Minibinder design against an RNA polymerase sigma-70 region 4 domain

The target is the RNA polymerase sigma-70 region 4 domain-containing protein from Candidatus Methanomassiliicoccus intestinalis.

Target sequence: MTTIQRKLEEAIKVHNLSDIELTIYSRYQCGESIGMIAADLKMEEQEVYKIVHSAIEKFPEGTARPLDY

Starting minibinder sequence: LHLSMLILYNLIDALKRMRETLEKLGDKKNAKRVEKKIKFVDEVGESSEEMERLAKKIASLAREYAATKDPKVFKKVLRNFEKFEKIAAKLA

Computed backbone of the complex, before any changes:
Amino acid sequence: MTTIQRKLEEAIKVHNLSDIELTIYSRYQCGESIGMIAADLKMEEQEVYKIVHSAIEKFPEGTARPLDY
Amino acid sequence: LHLSMLILYNLIDALKRMRETLEKLGDKKNAKRVEKKIKFVDEVGESSEEMERLAKKIASLAREYAATKDPKVFKKVLRNFEKFEKIAAKLA
């Protein structure tokens, strides 16, 4: 029984988040910088920023770490 | 979504990346050990602040292992996960 993943997947379906978006958001909320995430995933920083920004708007209750600038 | 769920999700994702790295290196025994740890995290019902701190540290170390393949980093992952398991056992 995959309780954490099941609960997250149910919430994700309501808000239409992809697996990559959830990965990025969770890494950011755990303290990784936009630059670190972008470098590791071979993405543009602006792309990662937009994903984190969108996720914060969808899940303000899950946000402990706002975007800087 | 609660922040504690995101923290545990982040740990699971990092351990999956580490498991994949071990599989690519042909280290099936350690990949299986990591798979069991992924299942352990998935079954955590509640987490304490210390468990959350450890989860963030373990995730960072697991991703460092995936990037560097340094066996010293692998040992750090296991030592910190042991602490995480012990605290979680008190909550069970």
């Amino acid at each position: 029984m995959t309780t954490i993943q099941r609960k997250l997947e149910e919430a994700i379906k309501v808000h239409n988040l992809s697996d990559i978006e959830l990965t990025i958001y969770s890494r950011y909320q755990c303290g990784e910088s936009i630059g670190m995430i972008a470098a590791d995933l071979k993405m543009e920083e602006q792309e990662v920023y937009k994903i984190v920004h969108s996720a914060i708007e969808k899940f303000p209750e899950g946000t402990a770490r706002p975007l800087d600038y | 979504l609660h922040l504690s769920m995101l923290i545990l999700y982040n740990l699971i994702d990092a351990l999956k990346r580490m498991r994949e790295t071990l599989e690519k290196l042909g280290d099936k025994k350690n990949a299986k050990r990591v798979e069991k740890k992924i299942k352990f995290v998935d079954e955590v019902g509640e987490s304490s602040e210390e468990m959350e701190r450890l989860a963030k540290k373990i995730a960072s170390l697991a991703r460092e292992y995936a990037a560097t393949k340094d066996p010293k980093v692998f040992k750090k992952v296991l030592r910190n996960f042991e602490k995480f398991e012990k605290i979680a056992a008190k909550l069970a």

All structures and outcomes described here are model predictions, and none comes from an experiment.

1. L6S/K56M underperforms the starting design in silico, so that design remains the parent, the best so far on which each variant is built. Binder Leu6, in helix 1, rests against target Tyr25, Ser26 and Gln29, while binder Lys56, in helix 3, touches target Cys30. The variant has no reliably predicted binding mode. Serine probably offers too little nonpolar surface to stand in for leucine, but the two replacements cannot be judged separately.

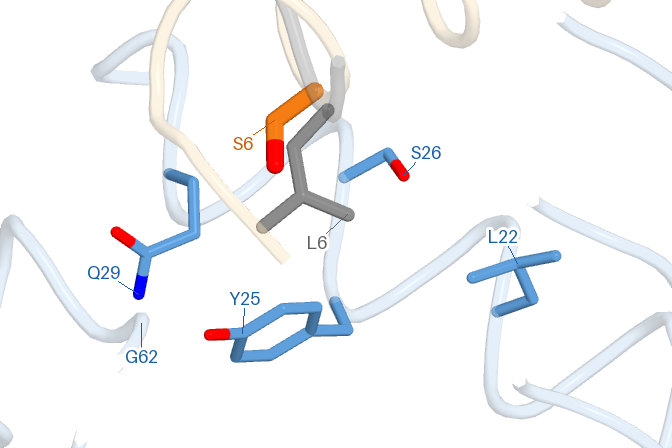
L6S beside target Tyr25, Ser26 and Gln29, with the old side chain in gray, the new one in orange and target residues in blue. Dashes in these pictures mark polar contacts in a single prediction; only those that persist from model to model count as bonds in the text.

2. L8T performs on a par with the parent in silico and is not kept. Binder position 8, in helix 1, contacts target Ile4 as either leucine or threonine. Threonine is smaller and more polar, but its methyl group may be enough for this contact. Elsewhere, binder Leu6 gains target Gly62 and binder Leu1 loses target Phe59.

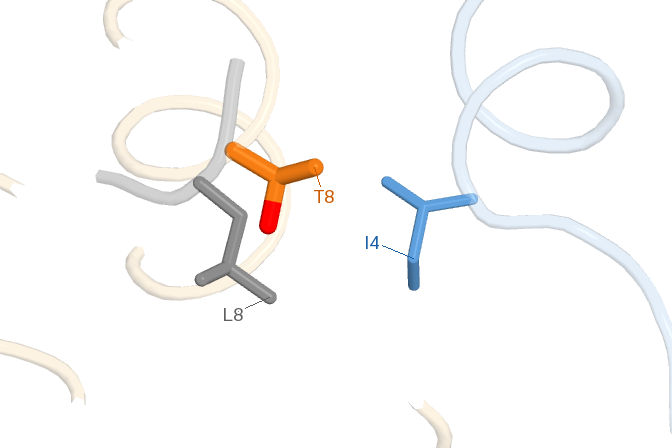
L8T shown next to target Ile4.

3. With Y9F, in silico performance is essentially unchanged, and the parent stays. Binder Tyr9, in helix 1, lies against target Leu8 and Leu22. Phenylalanine keeps both contacts and adds target Ser26, while binder Asp42 gains a hydrogen bond to the backbone of target Ile4. The tyrosine hydroxyl appears dispensable.

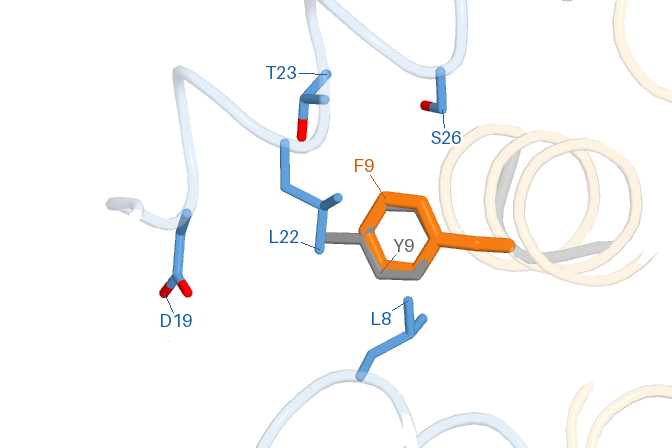
Y9F among target Leu8, Leu22, Thr23 and Ser26.

4. I7T matches the parent in silico and is not carried forward. Threonine, branched like isoleucine, preserves the contact between this helix 1 position and target Cys30. Binder Leu6 also reaches target Leu8, and binder Tyr9 gains a contact with target Gln5 and a hydrogen bond to target Thr23. These additions bring no net benefit.

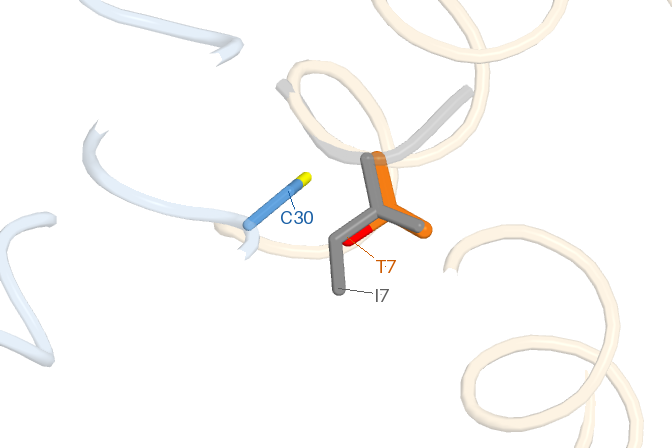
I7T shown next to target Cys30.

5. D42A outperforms the parent in silico and takes its place. Binder Asp42, in helix 2, only grazes target Thr3, Ile4 and Gln5, whereas Ala42 forms a backbone-to-backbone hydrogen bond with Gln5. Binder Val44 makes a similar bond with target Ile4, and the backbone of binder Leu1 bonds to target Glu61. A small, uncharged side chain may let the two main chains approach without the cost of stripping water from a carboxylate.

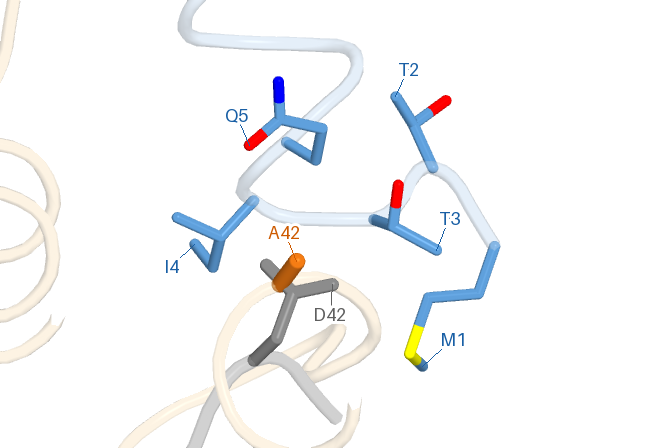
D42A beside the target stretch from Met1 to Gln5.

6. The L6F variant underperforms in silico and is dropped. The parent's Leu6 contacts target Tyr25, Ser26, Gln29 and Gly62. Phenylalanine keeps the first two and trades the others for target Phe59. Binder Met5 gains target Ala11, but the hydrogen bonds from binder Leu1 to target Glu61 and from binder Ala42 to target Gln5 disappear. The ring is probably too bulky to sit as leucine does.

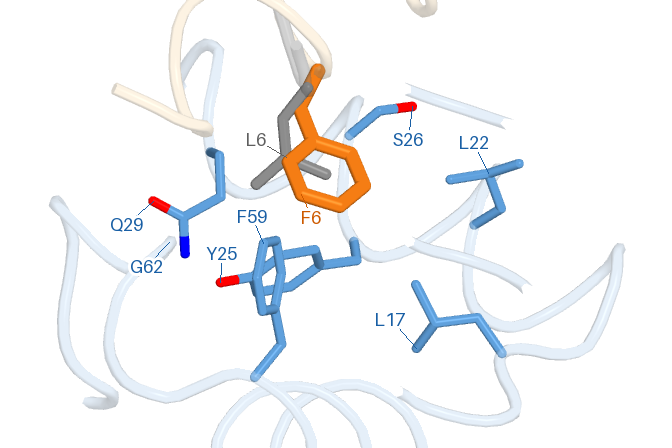
L6F with target Tyr25, Ser26, Gln29, Phe59 and Gly62.

7. L8V/E43H also underperforms the parent in silico and is set aside. Binder Val8 loses leucine's contact with target Ile4, and binder His43, in helix 2, loses glutamate's faint contact with target Thr3. The binder shifts, and its Arg17 forms a salt bridge with target Asp40 while approaching the like-charged target Arg27. Binder Leu1 loses target Phe59 and Glu61, and binder Ala42 loses its bond to target Gln5. Either replacement could be responsible.

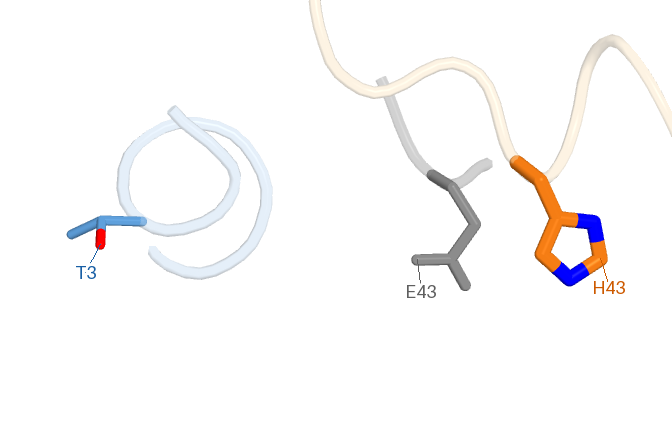
E43H shown near target Thr3.

8. In silico, Y9L underperforms, leaving the parent in place. Where binder Tyr9 sits against target Leu8 and Leu22, leucine merely brushes target Ile4, Leu8 and Ser26. Binder Ala42 and Val44 lose their backbone bonds to the target, and binder Arg17 again lies near target Arg27 and Asp40. Since phenylalanine is tolerated, the reach and flat face of a ring seem to matter more than hydrophobicity alone.

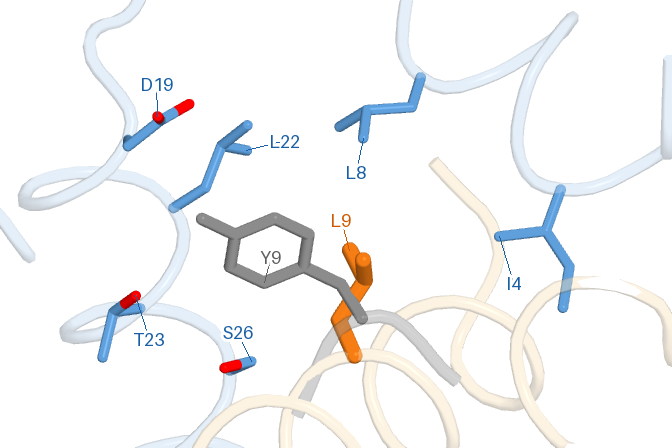
Y9L among target Ile4, Leu8, Leu22 and Ser26.

9. L8K/E46D underperforms by a wide margin in silico and is discarded. Binder Leu8 contacts target Ile4 in the parent, while binder Glu46, in a loop, has no persistent target contact. The variant cannot be placed on the target with confidence. A charged lysine against nonpolar Ile4 is a plausible cause, although an effect of Asp46 on the loop cannot be excluded.

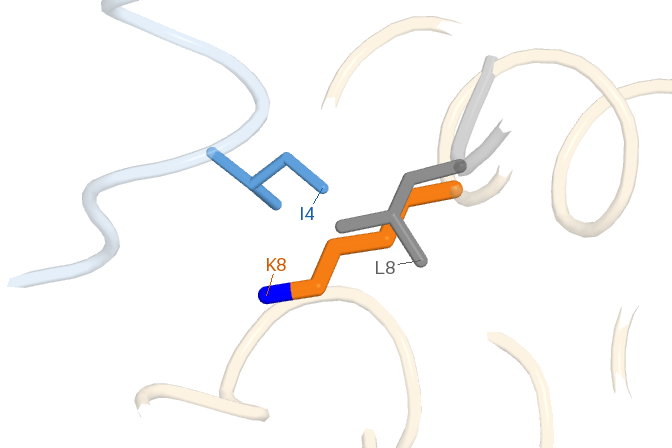
L8K shown next to target Ile4.

10. L6K heavily underperforms the parent in silico and is not kept. It puts a flexible, positively charged side chain where leucine nestles against target Tyr25, Ser26, Gln29 and Gly62, and no dependable binding mode emerges. None of those four residues carries a compensating charge, so burying lysine there is likely to be costly.

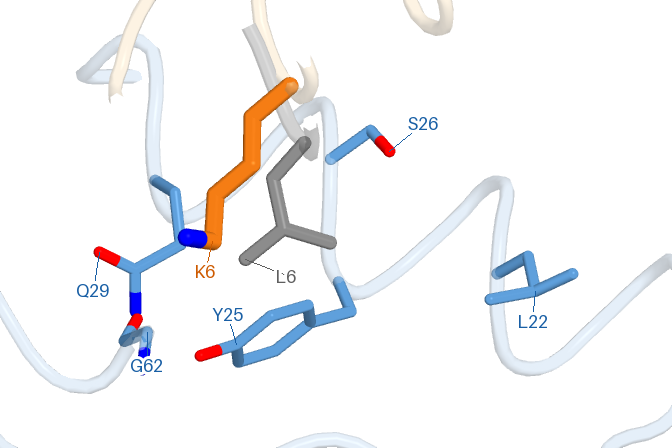
L6K with target Tyr25, Ser26, Gln29 and Gly62.

11. H2D outperforms in silico and becomes the parent, which now carries H2D/D42A. Binder His2, in the N-terminal loop, skims target Gly62, and aspartate skims both Glu61 and Gly62. Binder Lys56 loses its contact with target Cys30. The contacts do not explain the gain. Aspartate often stabilizes the start of a helix, and might do so for helix 1.

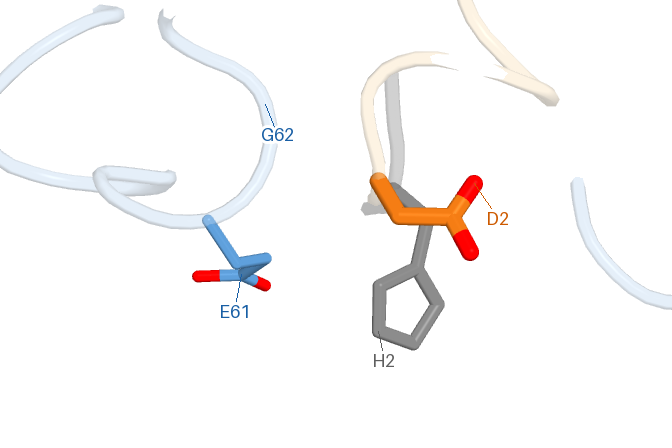
H2D near target Glu61 and Gly62.

12. For L6E, the variant severely underperforms in silico, and the parent is retained. Glutamate replaces the leucine that contacts target Tyr25, Ser26, Gln29 and Gly62, and the complex has no trustworthy predicted arrangement. With both charges faring so poorly, this site appears to need a nonpolar side chain.

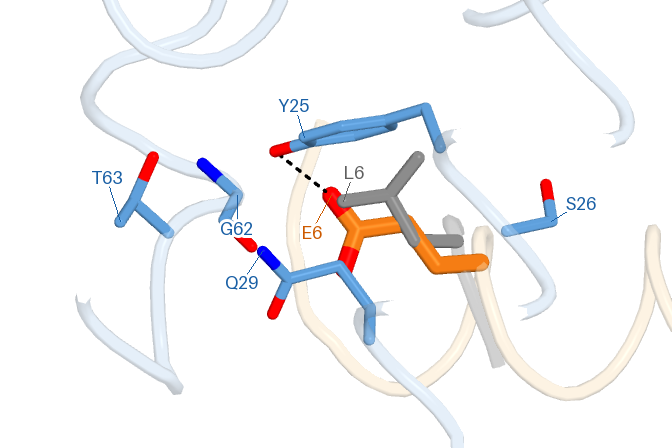
L6E with target Tyr25, Ser26, Gln29 and Gly62.

13. L1I/Y9V underperforms the parent in silico and is dropped. In the binder's N-terminal loop, Ile1 keeps leucine's contacts with target Ala11 and Phe59 and its backbone hydrogen bonds to target Glu61 and Gly62. Binder Val9 keeps target Leu8 but exchanges Leu22 for Ser26. Losing the ring is the likelier cause, in line with Y9L, though neither replacement is tested alone.

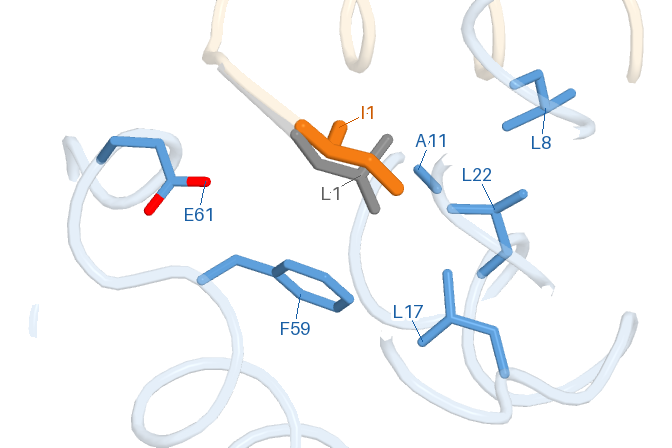
L1I beside target Ala11, Phe59 and Glu61.

14. E43Q comes out level with the parent in silico and is not adopted. Binder Glu43 has only glancing contact with target Thr3, Ile4 and Gln5. Glutamine, whose amide can both donate and accept, forms a hydrogen bond with Gln5, and binder Lys56 regains target Cys30. The new bond may simply replace one otherwise made with water.

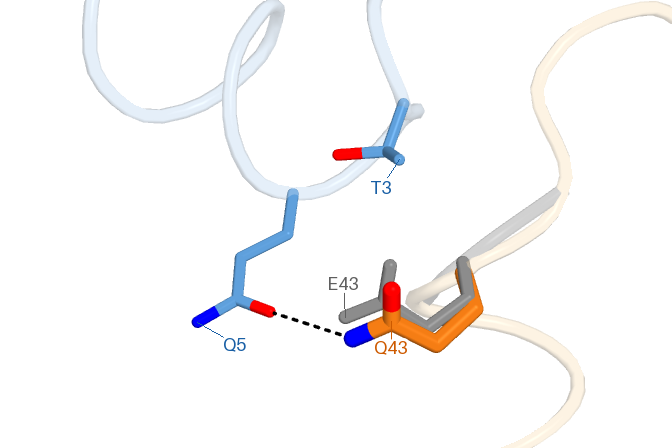
E43Q near target Thr3 and Gln5.

15. The I12V variant underperforms in silico, so the parent stands. Neither side chain at this helix 1 position has a lasting contact with the target. Binder Leu1 gains target Leu8 and binder Lys56 gains target Cys30, while binder Ala42 loses its bond to target Gln5. The effect is presumably indirect, perhaps because removing a carbon loosens the binder's own packing.

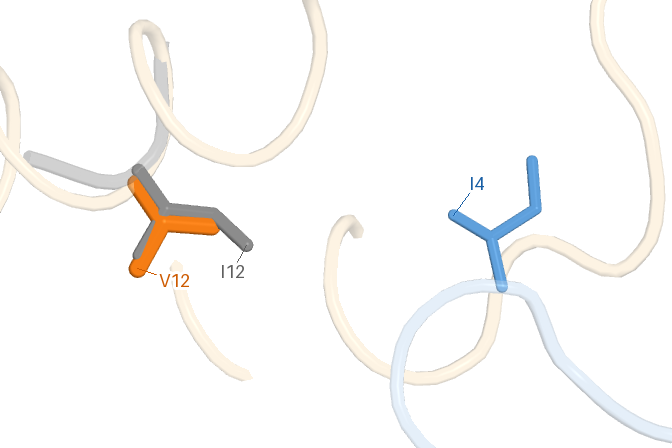
I12V shown with target Ile4.

16. L6I/R63W underperforms sharply in silico and is discarded. Binder Ile6 keeps target Tyr25, Ser26 and Gln29 but loses Gly62. In helix 3, binder Arg63 lies against the like-charged target Arg27 and forms a salt bridge with target Glu32. Tryptophan keeps the Arg27 contact and removes the repulsion, but cannot make the bridge. Binder Leu1 also loses its bond to target Glu61, and binder Asp13 its packing against target Thr23. Altered branching at position 6, the missing bridge or both could account for the result.

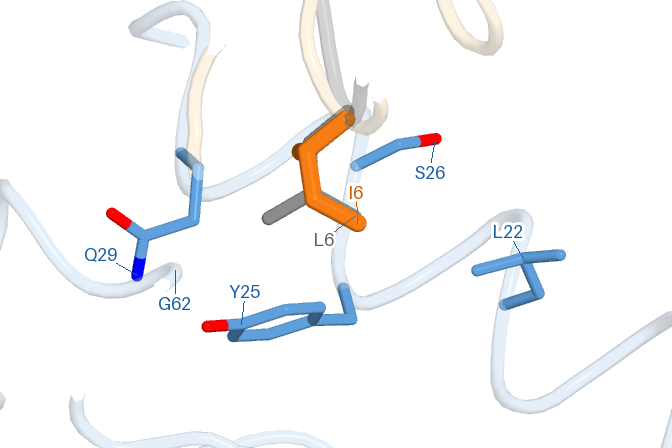
L6I with target Tyr25, Ser26, Gln29 and Gly62.

17. L8T/K39E outperforms the parent in silico, and both replacements are carried forward. Binder Thr8 keeps the contact with target Ile4, while position 39, in helix 2, has no stable target contact as lysine or glutamate. Binder Leu1 gains target Leu22, and binder Tyr9 gains target Thr23 and Ser26. Binder Asp13 lets go of target Thr23, and binder Ala42 loses its bond to target Gln5, so that bond seems not to be essential. L8T alone was neutral on an earlier parent, which hints at a role for the charge reversal without isolating it.

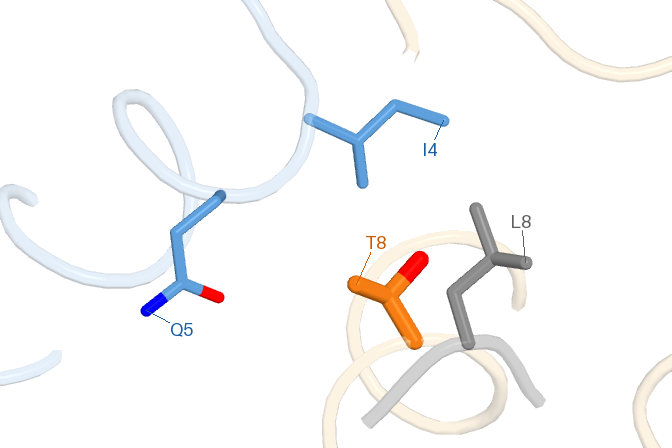
L8T beside target Ile4 and Gln5.

18. A42Y underperforms in silico and is not kept. Like alanine, tyrosine touches target Gln5, and it adds a backbone hydrogen bond to target Thr2. Binder Glu43 gains target Thr2 and binder Leu1 gains target Ala11. However, Leu1 loses target Leu22, and binder Tyr9 loses target Thr23 and Ser26. The large ring may nudge the binder away from its better fit along helix 1.

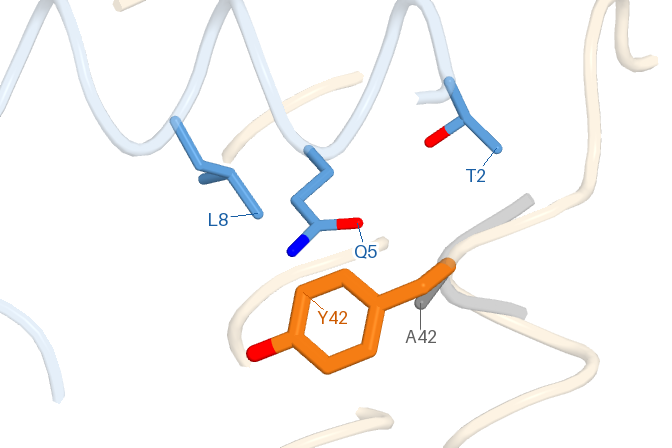
A42Y with target Thr2, Gln5 and Leu8.

The best design overall is variant 17, which carries H2D/L8T/K39E/D42A. It far outperforms the starting design in silico, and its interface is predicted with confidence.

Final sequence: LDLSMLITYNLIDALKRMRETLEKLGDKKNAKRVEKKIEFVAEVGESSEEMERLAKKIASLAREYAATKDPKVFKKVLRNFEKFEKIAAKLA

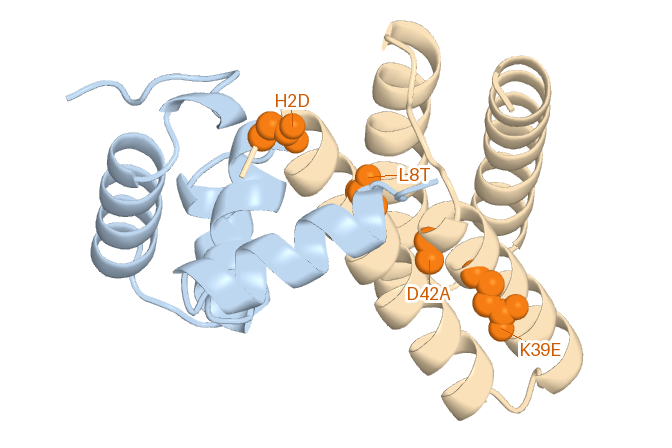
The whole final complex, with the target in pale blue, the binder in pale orange and the side chains that differ from the start as orange spheres.

The predictions favor an interface carried by the binder's N-terminus and helix 1. Leucine is preferred at binder position 6, against target Tyr25, Ser26, Gln29 and Gly62. Position 9 favors an aromatic ring over target Leu8 and Leu22, with or without a hydroxyl. Binder Leu1 covers target Leu17, Leu22, Tyr25 and Phe59, and its backbone bonds to target Glu61. Positions 7 and 8, facing target Cys30 and Ile4 respectively, accept either their original aliphatic residue or threonine. Binder Leu3, Met5 and Asn10 also contact the target but were never varied.

At the edges, the predictions favor a small, uncharged alanine at binder position 42, beside target Gln5, and aspartate at position 2. Glu39 is supported only together with Thr8. Binder Ile12 is worth keeping despite making no lasting target contact. Binder Arg63, paired with target Glu32, is also a cautious choice to retain, although it was never replaced alone.

The predictions most strongly disfavor charge at binder position 6, and also count against a ring there, aliphatic side chains at position 9 and tyrosine at position 42. Lysine and valine at position 8 are suspect, though each was tried only alongside another replacement. An added hydrogen bond is not in itself a sign of better predicted binding.